Scientist: The target is a cupin type-2 domain-containing protein from Alphaproteobacteria.

Target sequence: MKKLNIPAAFDRIPEPWSPHIAARVNSQEVRLAKIEGSFDWHFHDGVDELFFVVKGRFVMRFRDHDVAMEEGDMIVVPANVEHMPVAGEECWVMLVEDAGTRNTGDKVTRLTRSDLPIL

Starting minibinder: MKEYLFLPFPNKDDPNKVNGVAFKFDPSDDDKTMAEKLQTRYNVEVKKLADGSYDLSGFVRVEASSQAEADRLAKAELAAQ

Predicted starting complex, target first:
Amino acid sequence: MKKLNIPAAFDRIPEPWSPHIAARVNSQEVRLAKIEGSFDWHFHDGVDELFFVVKGRFVMRFRDHDVAMEEGDMIVVPANVEHMPVAGEECWVMLVEDAGTRNTGDKVTRLTRSDLPIL
Amino acid sequence: MKEYLFLPFPNKDDPNKVNGVAFKFDPSDDDKTMAEKLQTRYNVEVKKLADGSYDLSGFVRVEASSQAEADRLAKAELAAQ
Repeated sequence: MKKLNIPAAFDRIPEPWSPHIAARVNSQEVRLAKIEGSFDWHFHDGVDELFFVVKGRFVMRFRDHDVAMEEGDMIVVPANVEHMPVAGEECWVMLVEDAGTRNTGDKVTRLTRSDLPIL
Repeated sequence: MKEYLFLPFPNKDDPNKVNGVAFKFDPSDDDKTMAEKLQTRYNVEVKKLADGSYDLSGFVRVEASSQAEADRLAKAELAAQ
């Protein structure tokens, strides 16, 4: 087993929208990502996704409302709910979701990452 | 102090409730540079007008010391309209 300091681990993430695997707990994967700008609208089929703000702020957009997220805030986006995170400056997030979940969800785009780096 | 453009997000079910995101720019950035950065850096669409200029009228311009302050100032300005 290996200890990871979450804030320090972000020094090893060089660019936004590049999730890195921090840990696995049973079938769940803890990921770290930097976010900046607007992602794409997407959903995860059958997968709930937890977002936790480590540093900074972003807005989670849903089709019918938006949720402002600040440092220390947590939200679970339920399976099949379309969403899009938007950050005006670099924001550090921790994610928890089923191992193997595609970062772009239902779509394959230029932002899709495969074989995520392990921290 | 930095220059920010705040993009309001419309709420179809409650148009009086405003959320949005302030994007940071350098003080020397002109409108063309800001529009290009919005599209390429922030992946935010900016409409081009018939004369070739970019339409930034949907954004609220604020000077602030932080993104959080820019968000608050822009929301206050929109609420006053």

Every structure and every effect on binding here comes from computation rather than experiment.

The first round pairs p.Phe23Tyr with p.Tyr42Phe. The binder's Phe23, on strand 2, rests against target Val86 and Gly88. Its Tyr42, on helix 1, touches target Glu36 and Gly37 and shares a backbone hydrogen bond with Ser38. What's the verdict?

Colleague: Unfavourable, with weaker predicted binding. Tyr23 only grazes target Gly88, while Phe42 shifts toward Val86 and Gly88 and loses the Ser38 bond. Adding one hydroxyl and removing another may unsettle this patch, but neither edit can be blamed alone.

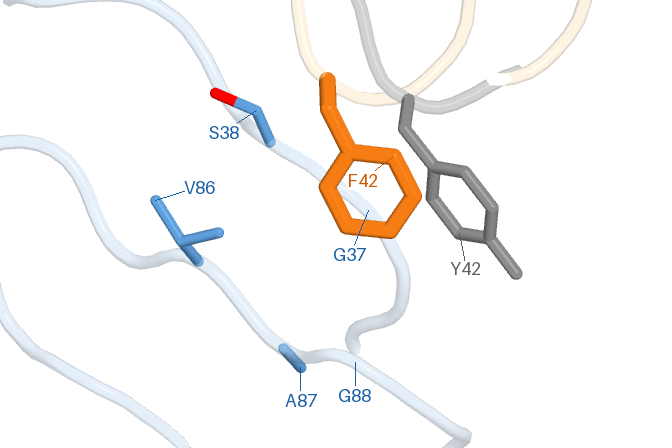
The p.Tyr42Phe site near target Gly37, Ser38 and Val86, with the old binder laid onto the new pose, the old side chain gray, the new one orange and target residues blue. Here and below, any dashes link polar atoms that lie close in one sampled model; the text follows the consensus of the predictions, so the two can differ.

Scientist: Back on the starting design, judge p.Phe23Gln, replacing the ring against target Val86 and Gly88. Does predicted binding drop?

Colleague: Yes, steeply. No reliable pose emerges, so I can only infer that a polar amide is a poor substitute for the ring on this nonpolar surface.

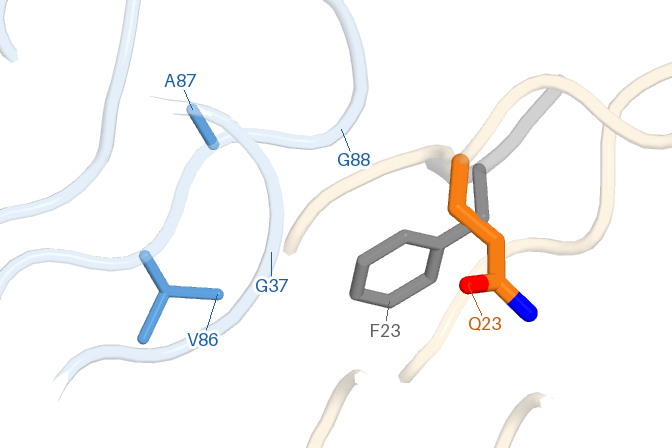
The p.Phe23Gln site with target Gly37, Val86, Ala87 and Gly88.

Scientist: Binder Phe9, on strand 1, lies against target Val59, Arg61, Asp66 and Val86. Binder Ala68, on helix 2, grazes target Arg57. Are p.Phe9Glu and p.Ala68Gln together expected to make it stick better?

Colleague: No, predicted binding is far worse, and the binder's placement becomes uncertain. Glu9 would put a negative charge beside the target's valines and Asp66, a plausible cause, though the edits aren't separated.

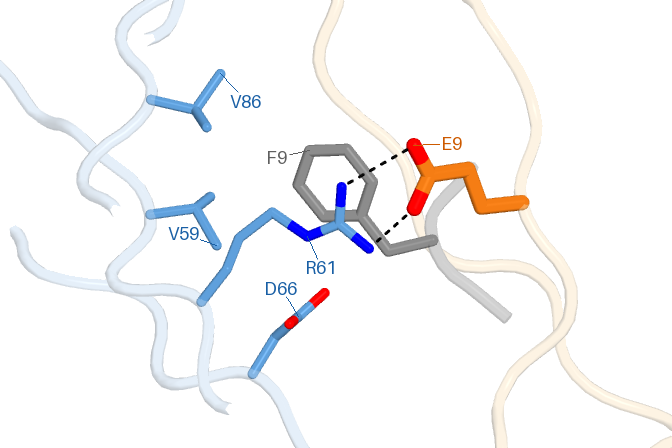
The p.Phe9Glu site with target Val59, Arg61, Asp66 and Val86.

Scientist: Predict how p.Tyr42Met affects complex formation. It removes the ring beside target Glu36 and Gly37.

Colleague: Complex formation is predicted to be disfavoured. Met42 retains only target Gly37, and binder Val21 and Phe23 lose touch with target Ala87 and Val86, respectively. A flexible chain probably supports this region less well than a broad ring.

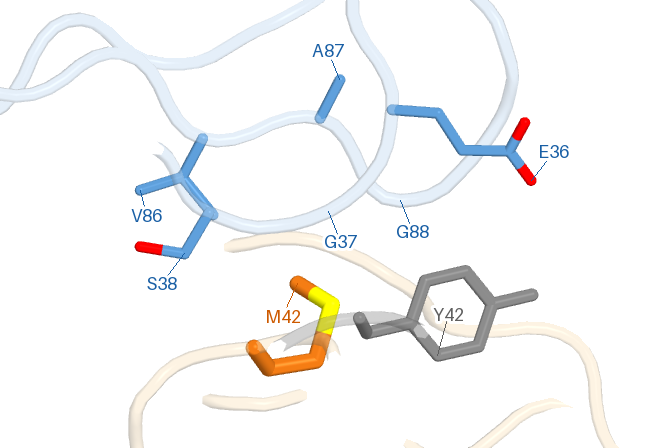
The p.Tyr42Met site with target Glu36, Gly37, Ser38 and Val86.

Scientist: Binder Asp13 sits in a loop, just brushing target Asp64. Does p.Asp13Glu undermine what the running best does well?

Colleague: No, it's predicted to keep pace. The longer acid finds no lasting partner, suggesting this position is peripheral. The starting design remains the running best.

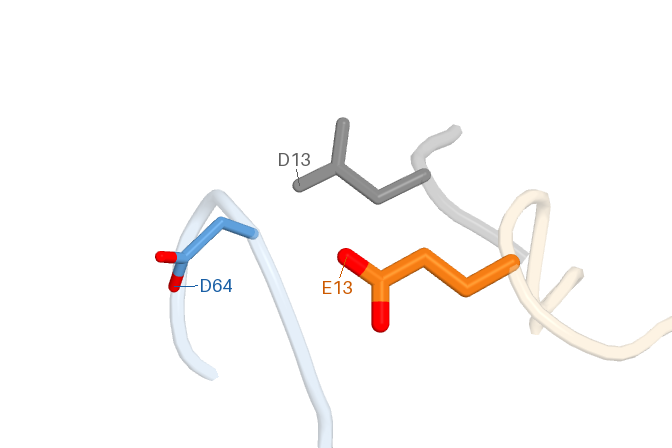
The p.Asp13Glu site with target Asp64.

Scientist: Binder Asn19, on strand 2, leans against target Asp66. Good or bad for predicted binding: p.Asn19Ser?

Colleague: Good, in the prediction, and it becomes the running best. Ser19 keeps that contact and adds a hydrogen bond to Asp66. The shorter side chain seems to place its hydroxyl well for the carboxylate.

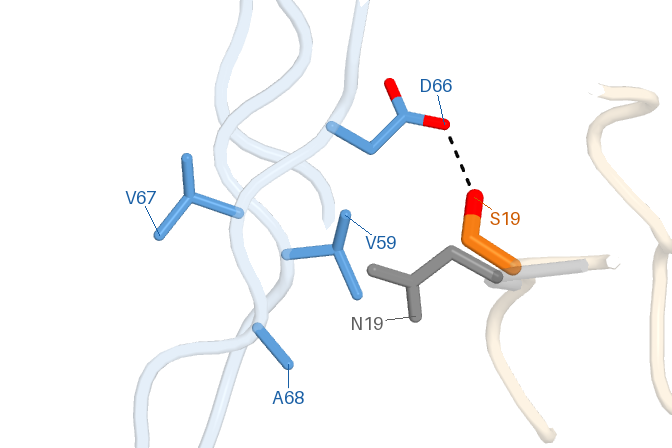
The p.Asn19Ser site with target Val59 and Asp66.

Scientist: With Ser19 carried forward, binder Phe23 still covers target Val86 and Gly88. What's the verdict on p.Phe23Gln in this background?

Colleague: Unfavourable, with much weaker predicted binding. Gln23 touches target Gly88 but loses Val86, and the backbone bond between binder Lys24 and target Gly88 goes. The ring may both cover the valine and hold its own strand in place.

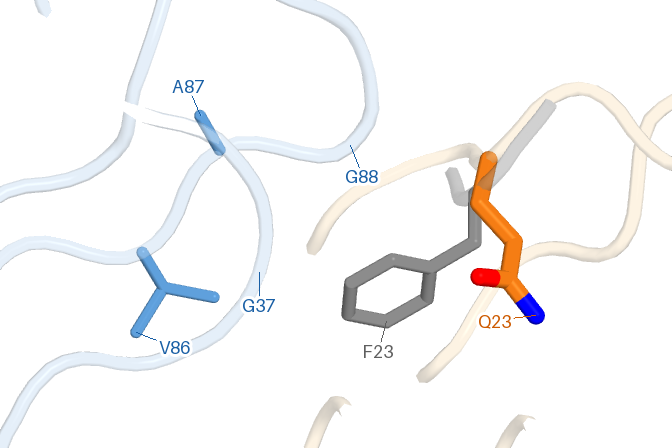
The p.Phe23Gln site with target Val86, Ala87 and Gly88.

Scientist: Binder Ala68 now rests against target Arg57. Judge p.Ala68His: does modelled binding drop?

Colleague: No, it holds steady in the model, and Ala68 stays. His68 only skims target Arg57 and Glu70, probably too lightly to matter. Binder Tyr42 gains contact with target Gly88, without evident benefit.

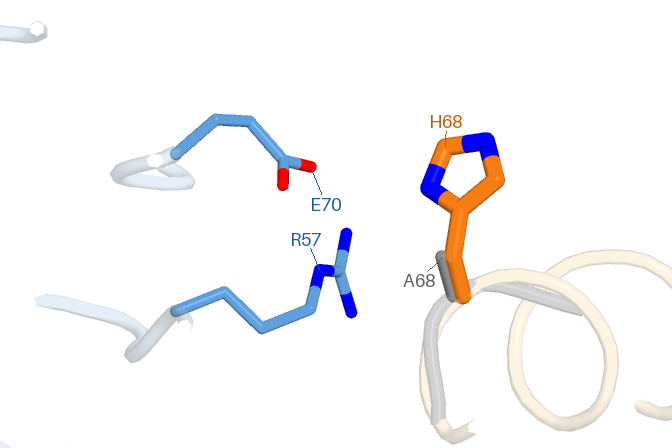
The p.Ala68His site with target Arg57 and Glu70.

Scientist: Would p.Ala68Tyr, at that same contact with target Arg57, be expected to make the binder stick better?

Colleague: No, predicted binding stays roughly where it was. Tyr68 lies against Arg57 as alanine does, so extra bulk apparently offers little. Alanine stays again.

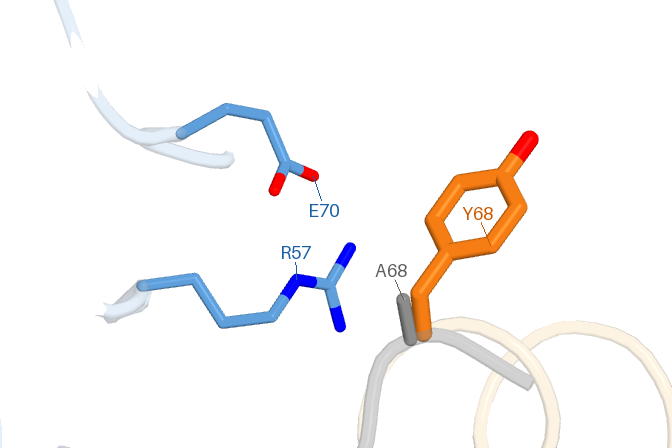
The p.Ala68Tyr site with target Arg57 and Glu70.

Scientist: Binder Asp71, on helix 2, forms a salt bridge with target Arg57. Predict the effect of p.Asp71Glu on complex formation.

Colleague: It's predicted to be favoured, and Glu71 joins the running best. The bridge persists, and binder Tyr42 gains a hydrogen bond to the backbone of target Gly88. The longer acid may reach Arg57 more comfortably. The Tyr42 bond alone is a doubtful explanation, since both neutral edits at position 68 also produce it.

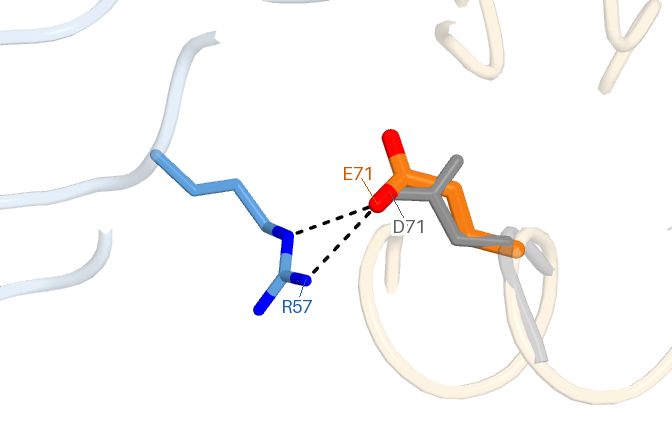
The p.Asp71Glu site with target Arg57.

Scientist: Binder Met34, on helix 1, has no lasting contact with the target. Does p.Met34Ile undermine the running best?

Colleague: Yes, predicted binding weakens. Ile34 has no steady target partner either, so direct contacts don't explain it. A beta-branched residue might disturb the helix, whose Tyr42 loses its bond to target Gly88.

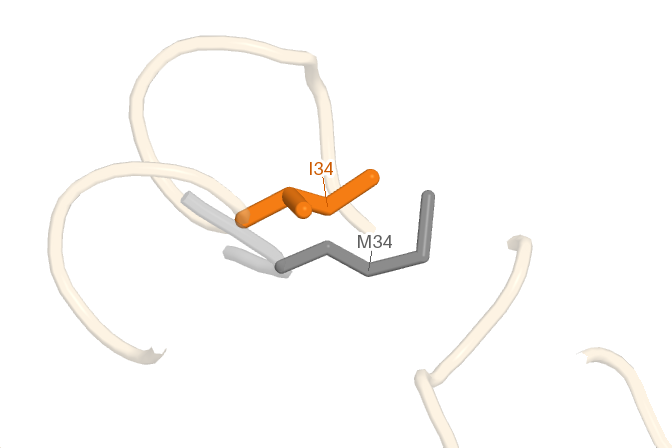
The p.Met34Ile site, with no target residue near enough to draw.

Scientist: Good or bad for predicted binding: p.Glu71Pro, replacing the acid paired with target Arg57?

Colleague: Bad, according to the prediction, so Glu71 stays. Pro71 makes no stable target contact. Losing the charge pair probably hurts, and proline may also distort helix 2.

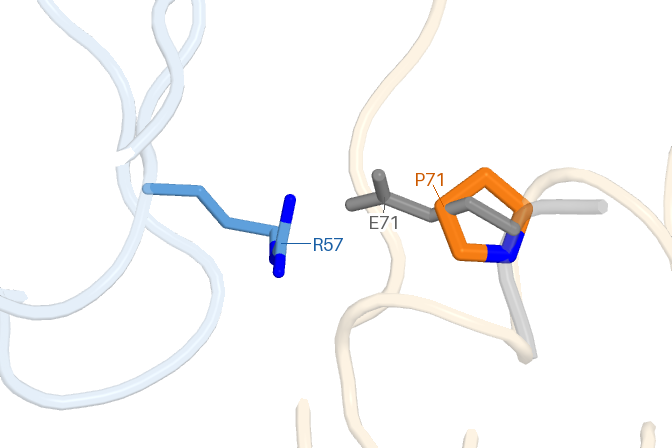
The p.Glu71Pro site with target Arg57.

Scientist: This round combines p.Phe23Tyr and p.Tyr42Asn. Binder Phe23 covers target Val86 and Gly88. Binder Tyr42 touches target Glu36, Gly37 and Gly88, bonding to the backbones of Ser38 and Gly88. What's the verdict?

Colleague: Very unfavourable for predicted binding, with no dependable pose. Asparagine probably cannot span tyrosine's contacts, and a hydroxyl at position 23 may fit poorly, but their shares are unknown.

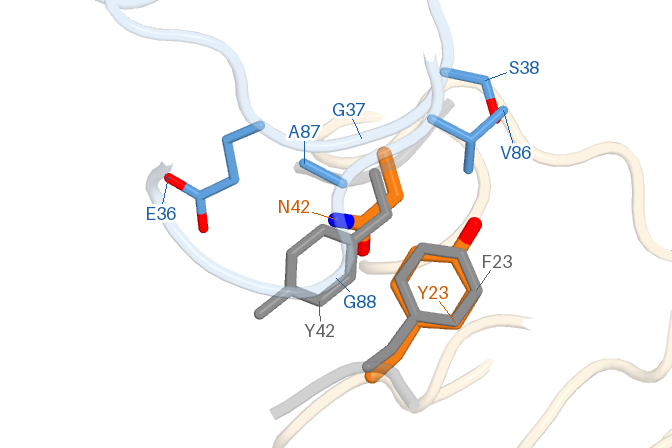
The p.Tyr42Asn and p.Phe23Tyr sites with target Glu36, Gly37, Val86 and Gly88.

Scientist: Binder Lys24, on strand 2, has a salt bridge to target Glu89 and a backbone bond to Gly88. Binder Asn43, in a loop, hydrogen-bonds to target Arg110 and the Ser38 backbone. Judge p.Lys24Leu with p.Asn43Arg: does predicted binding drop?

Colleague: No, it's predicted to climb, and both edits carry forward. Leu24 gives up the bridge but keeps the backbone bond and still touches Glu89. Arg43 bonds to the backbones of target Ser38 and Phe39, forms a salt bridge with Asp40 and reaches Leu111. Binder Tyr4 also gains a hydrogen bond to target Glu89. These gains may outweigh placing Arg43 near the target's positive Arg110, though neither edit can be credited alone.

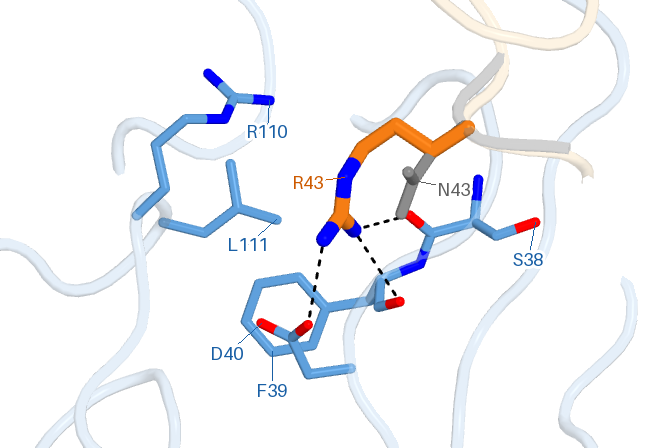
The p.Asn43Arg site with target Ser38, Phe39, Asp40, Arg110 and Leu111.

Scientist: Binder Arg41, on helix 1, touches target Glu36, and binder Phe23 still meets target Val86 and Gly88. Are p.Phe23Leu and p.Arg41Gln expected to make it stick better?

Colleague: No, modelled binding is much worse. Gln41 makes a backbone bond to target Ser38 while binder Tyr42 loses its own, and Leu23 scarcely reaches target Gly88. Lost ring packing may be responsible, though this pair alone can't establish that.

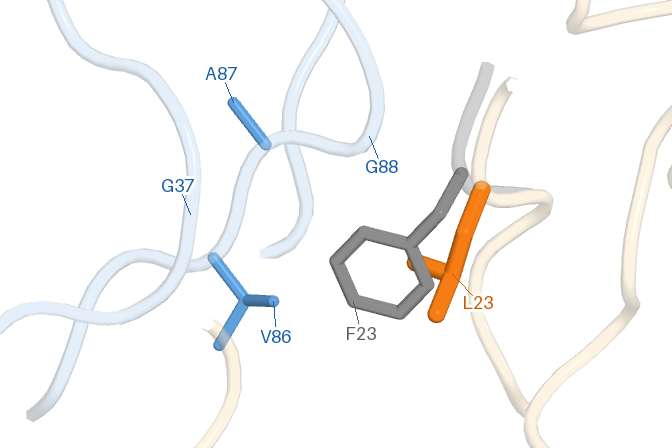
The p.Phe23Leu site with target Gly37, Val86, Ala87 and Gly88.

Scientist: Predict the outcome of p.Phe23Leu by itself, at the same contact with target Val86 and Gly88.

Colleague: Complex formation is predicted to be strongly disfavoured, so this edit suffices for a large loss. Leu23 again loses Val86 and only brushes Gly88. Hydrophobicity alone seems insufficient, perhaps because a flat ring better fits the backbone exposed at glycine.

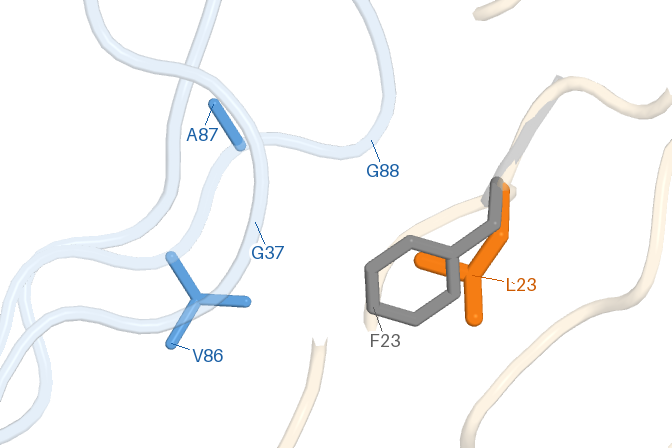
The p.Phe23Leu site with target Val86, Ala87 and Gly88.

Scientist: Binder Tyr42 spans target Glu36, Gly37 and Gly88, with hydrogen bonds to Ser38 and Gly88. Does p.Tyr42Gln undermine the running best?

Colleague: Yes, severely, in the prediction. Gln42 hydrogen-bonds to target Glu36, Gly37 and Ser38 but loses Gly88. Binder Leu24 also loses its Gly88 bond, and binder Phe23 leaves target Val86. New polar contacts apparently cannot replace the ring's reach across both target loops.

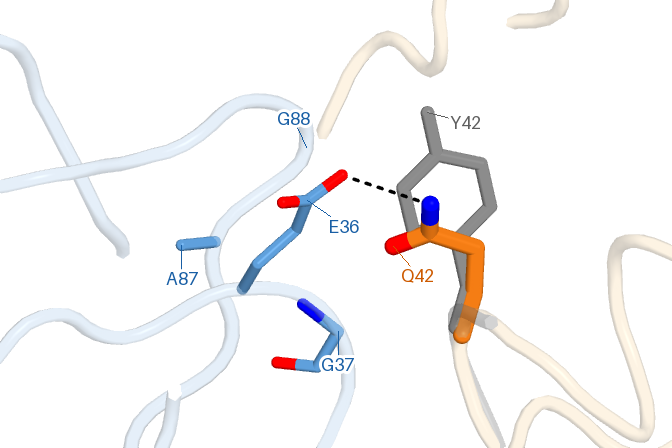
The p.Tyr42Gln site with target Glu36, Gly37, Ala87 and Gly88.

Scientist: Binder Leu24 rests on target Glu89 and bonds backbone to backbone with Gly88. Good or bad for predicted binding: p.Leu24Asp?

Colleague: Very bad, as modelled. Asp24 still touches Glu89, bringing negative charges together, and the backbone bond disappears. Repulsion probably pushes the strand out of position.

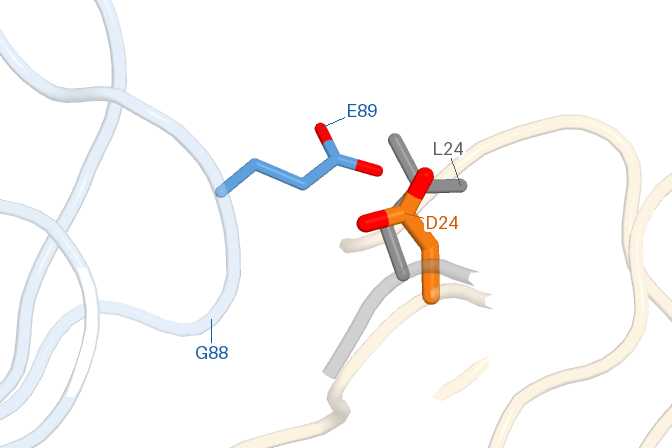
The p.Leu24Asp site with target Gly88 and Glu89.

Scientist: What's the verdict on p.Arg41Lys, where the binder's arginine lies against target Glu36?

Colleague: Neutral, with predicted binding about unchanged, so Arg41 stays. Lys41 forms a salt bridge with Glu36, but this may simply exchange one comparable contact for another.

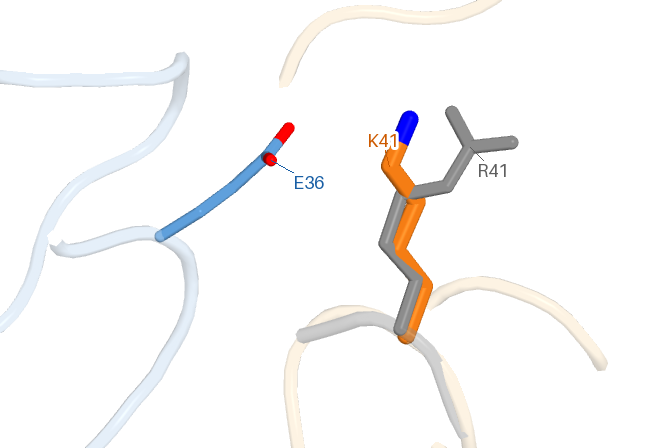
The p.Arg41Lys site with target Glu36.

Scientist: Which design comes out best overall?

Colleague: The one carrying p.Asn19Ser, p.Lys24Leu, p.Asn43Arg and p.Asp71Glu. It's predicted to bind far better than the start, with a confidently modelled interface.

Final sequence: MKEYLFLPFPNKDDPNKVSGVAFLFDPSDDDKTMAEKLQTRYRVEVKKLADGSYDLSGFVRVEASSQAEAERLAKAELAAQ

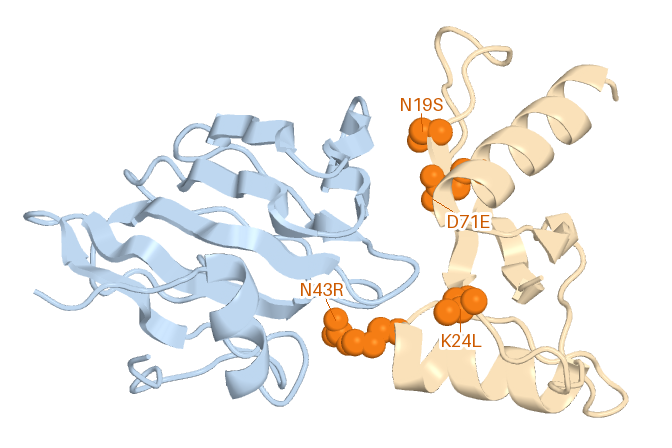
The whole final complex, with the target pale blue, the binder pale orange and side chains that differ from the start as orange spheres.

Scientist: So what does this target want from a binder?

Colleague: The predictions favour aromatic anchors: binder Phe23 over target Val86 and Gly88, and binder Tyr42 spanning the target loops that carry Gly37 and Gly88. Binder Phe9 and Val21 cover target Val59 and Val86, though neither is tested alone.

Around that core, they favour serine at binder position 19 for target Asp66, and glutamate at 71 for target Arg57. Binder Leu24 and Arg43 are favoured as a pair, preserving the backbone bond to target Gly88 and reaching target Asp40. The edits tried at binder positions 13 and 68, and lysine at 41, make little difference.

They argue against replacing the binder's anchor rings with smaller or more polar side chains, placing an acid beside target Glu89, or putting proline at binder position 71. They also favour keeping binder Met34 over isoleucine, even though it has no steady contact with the target.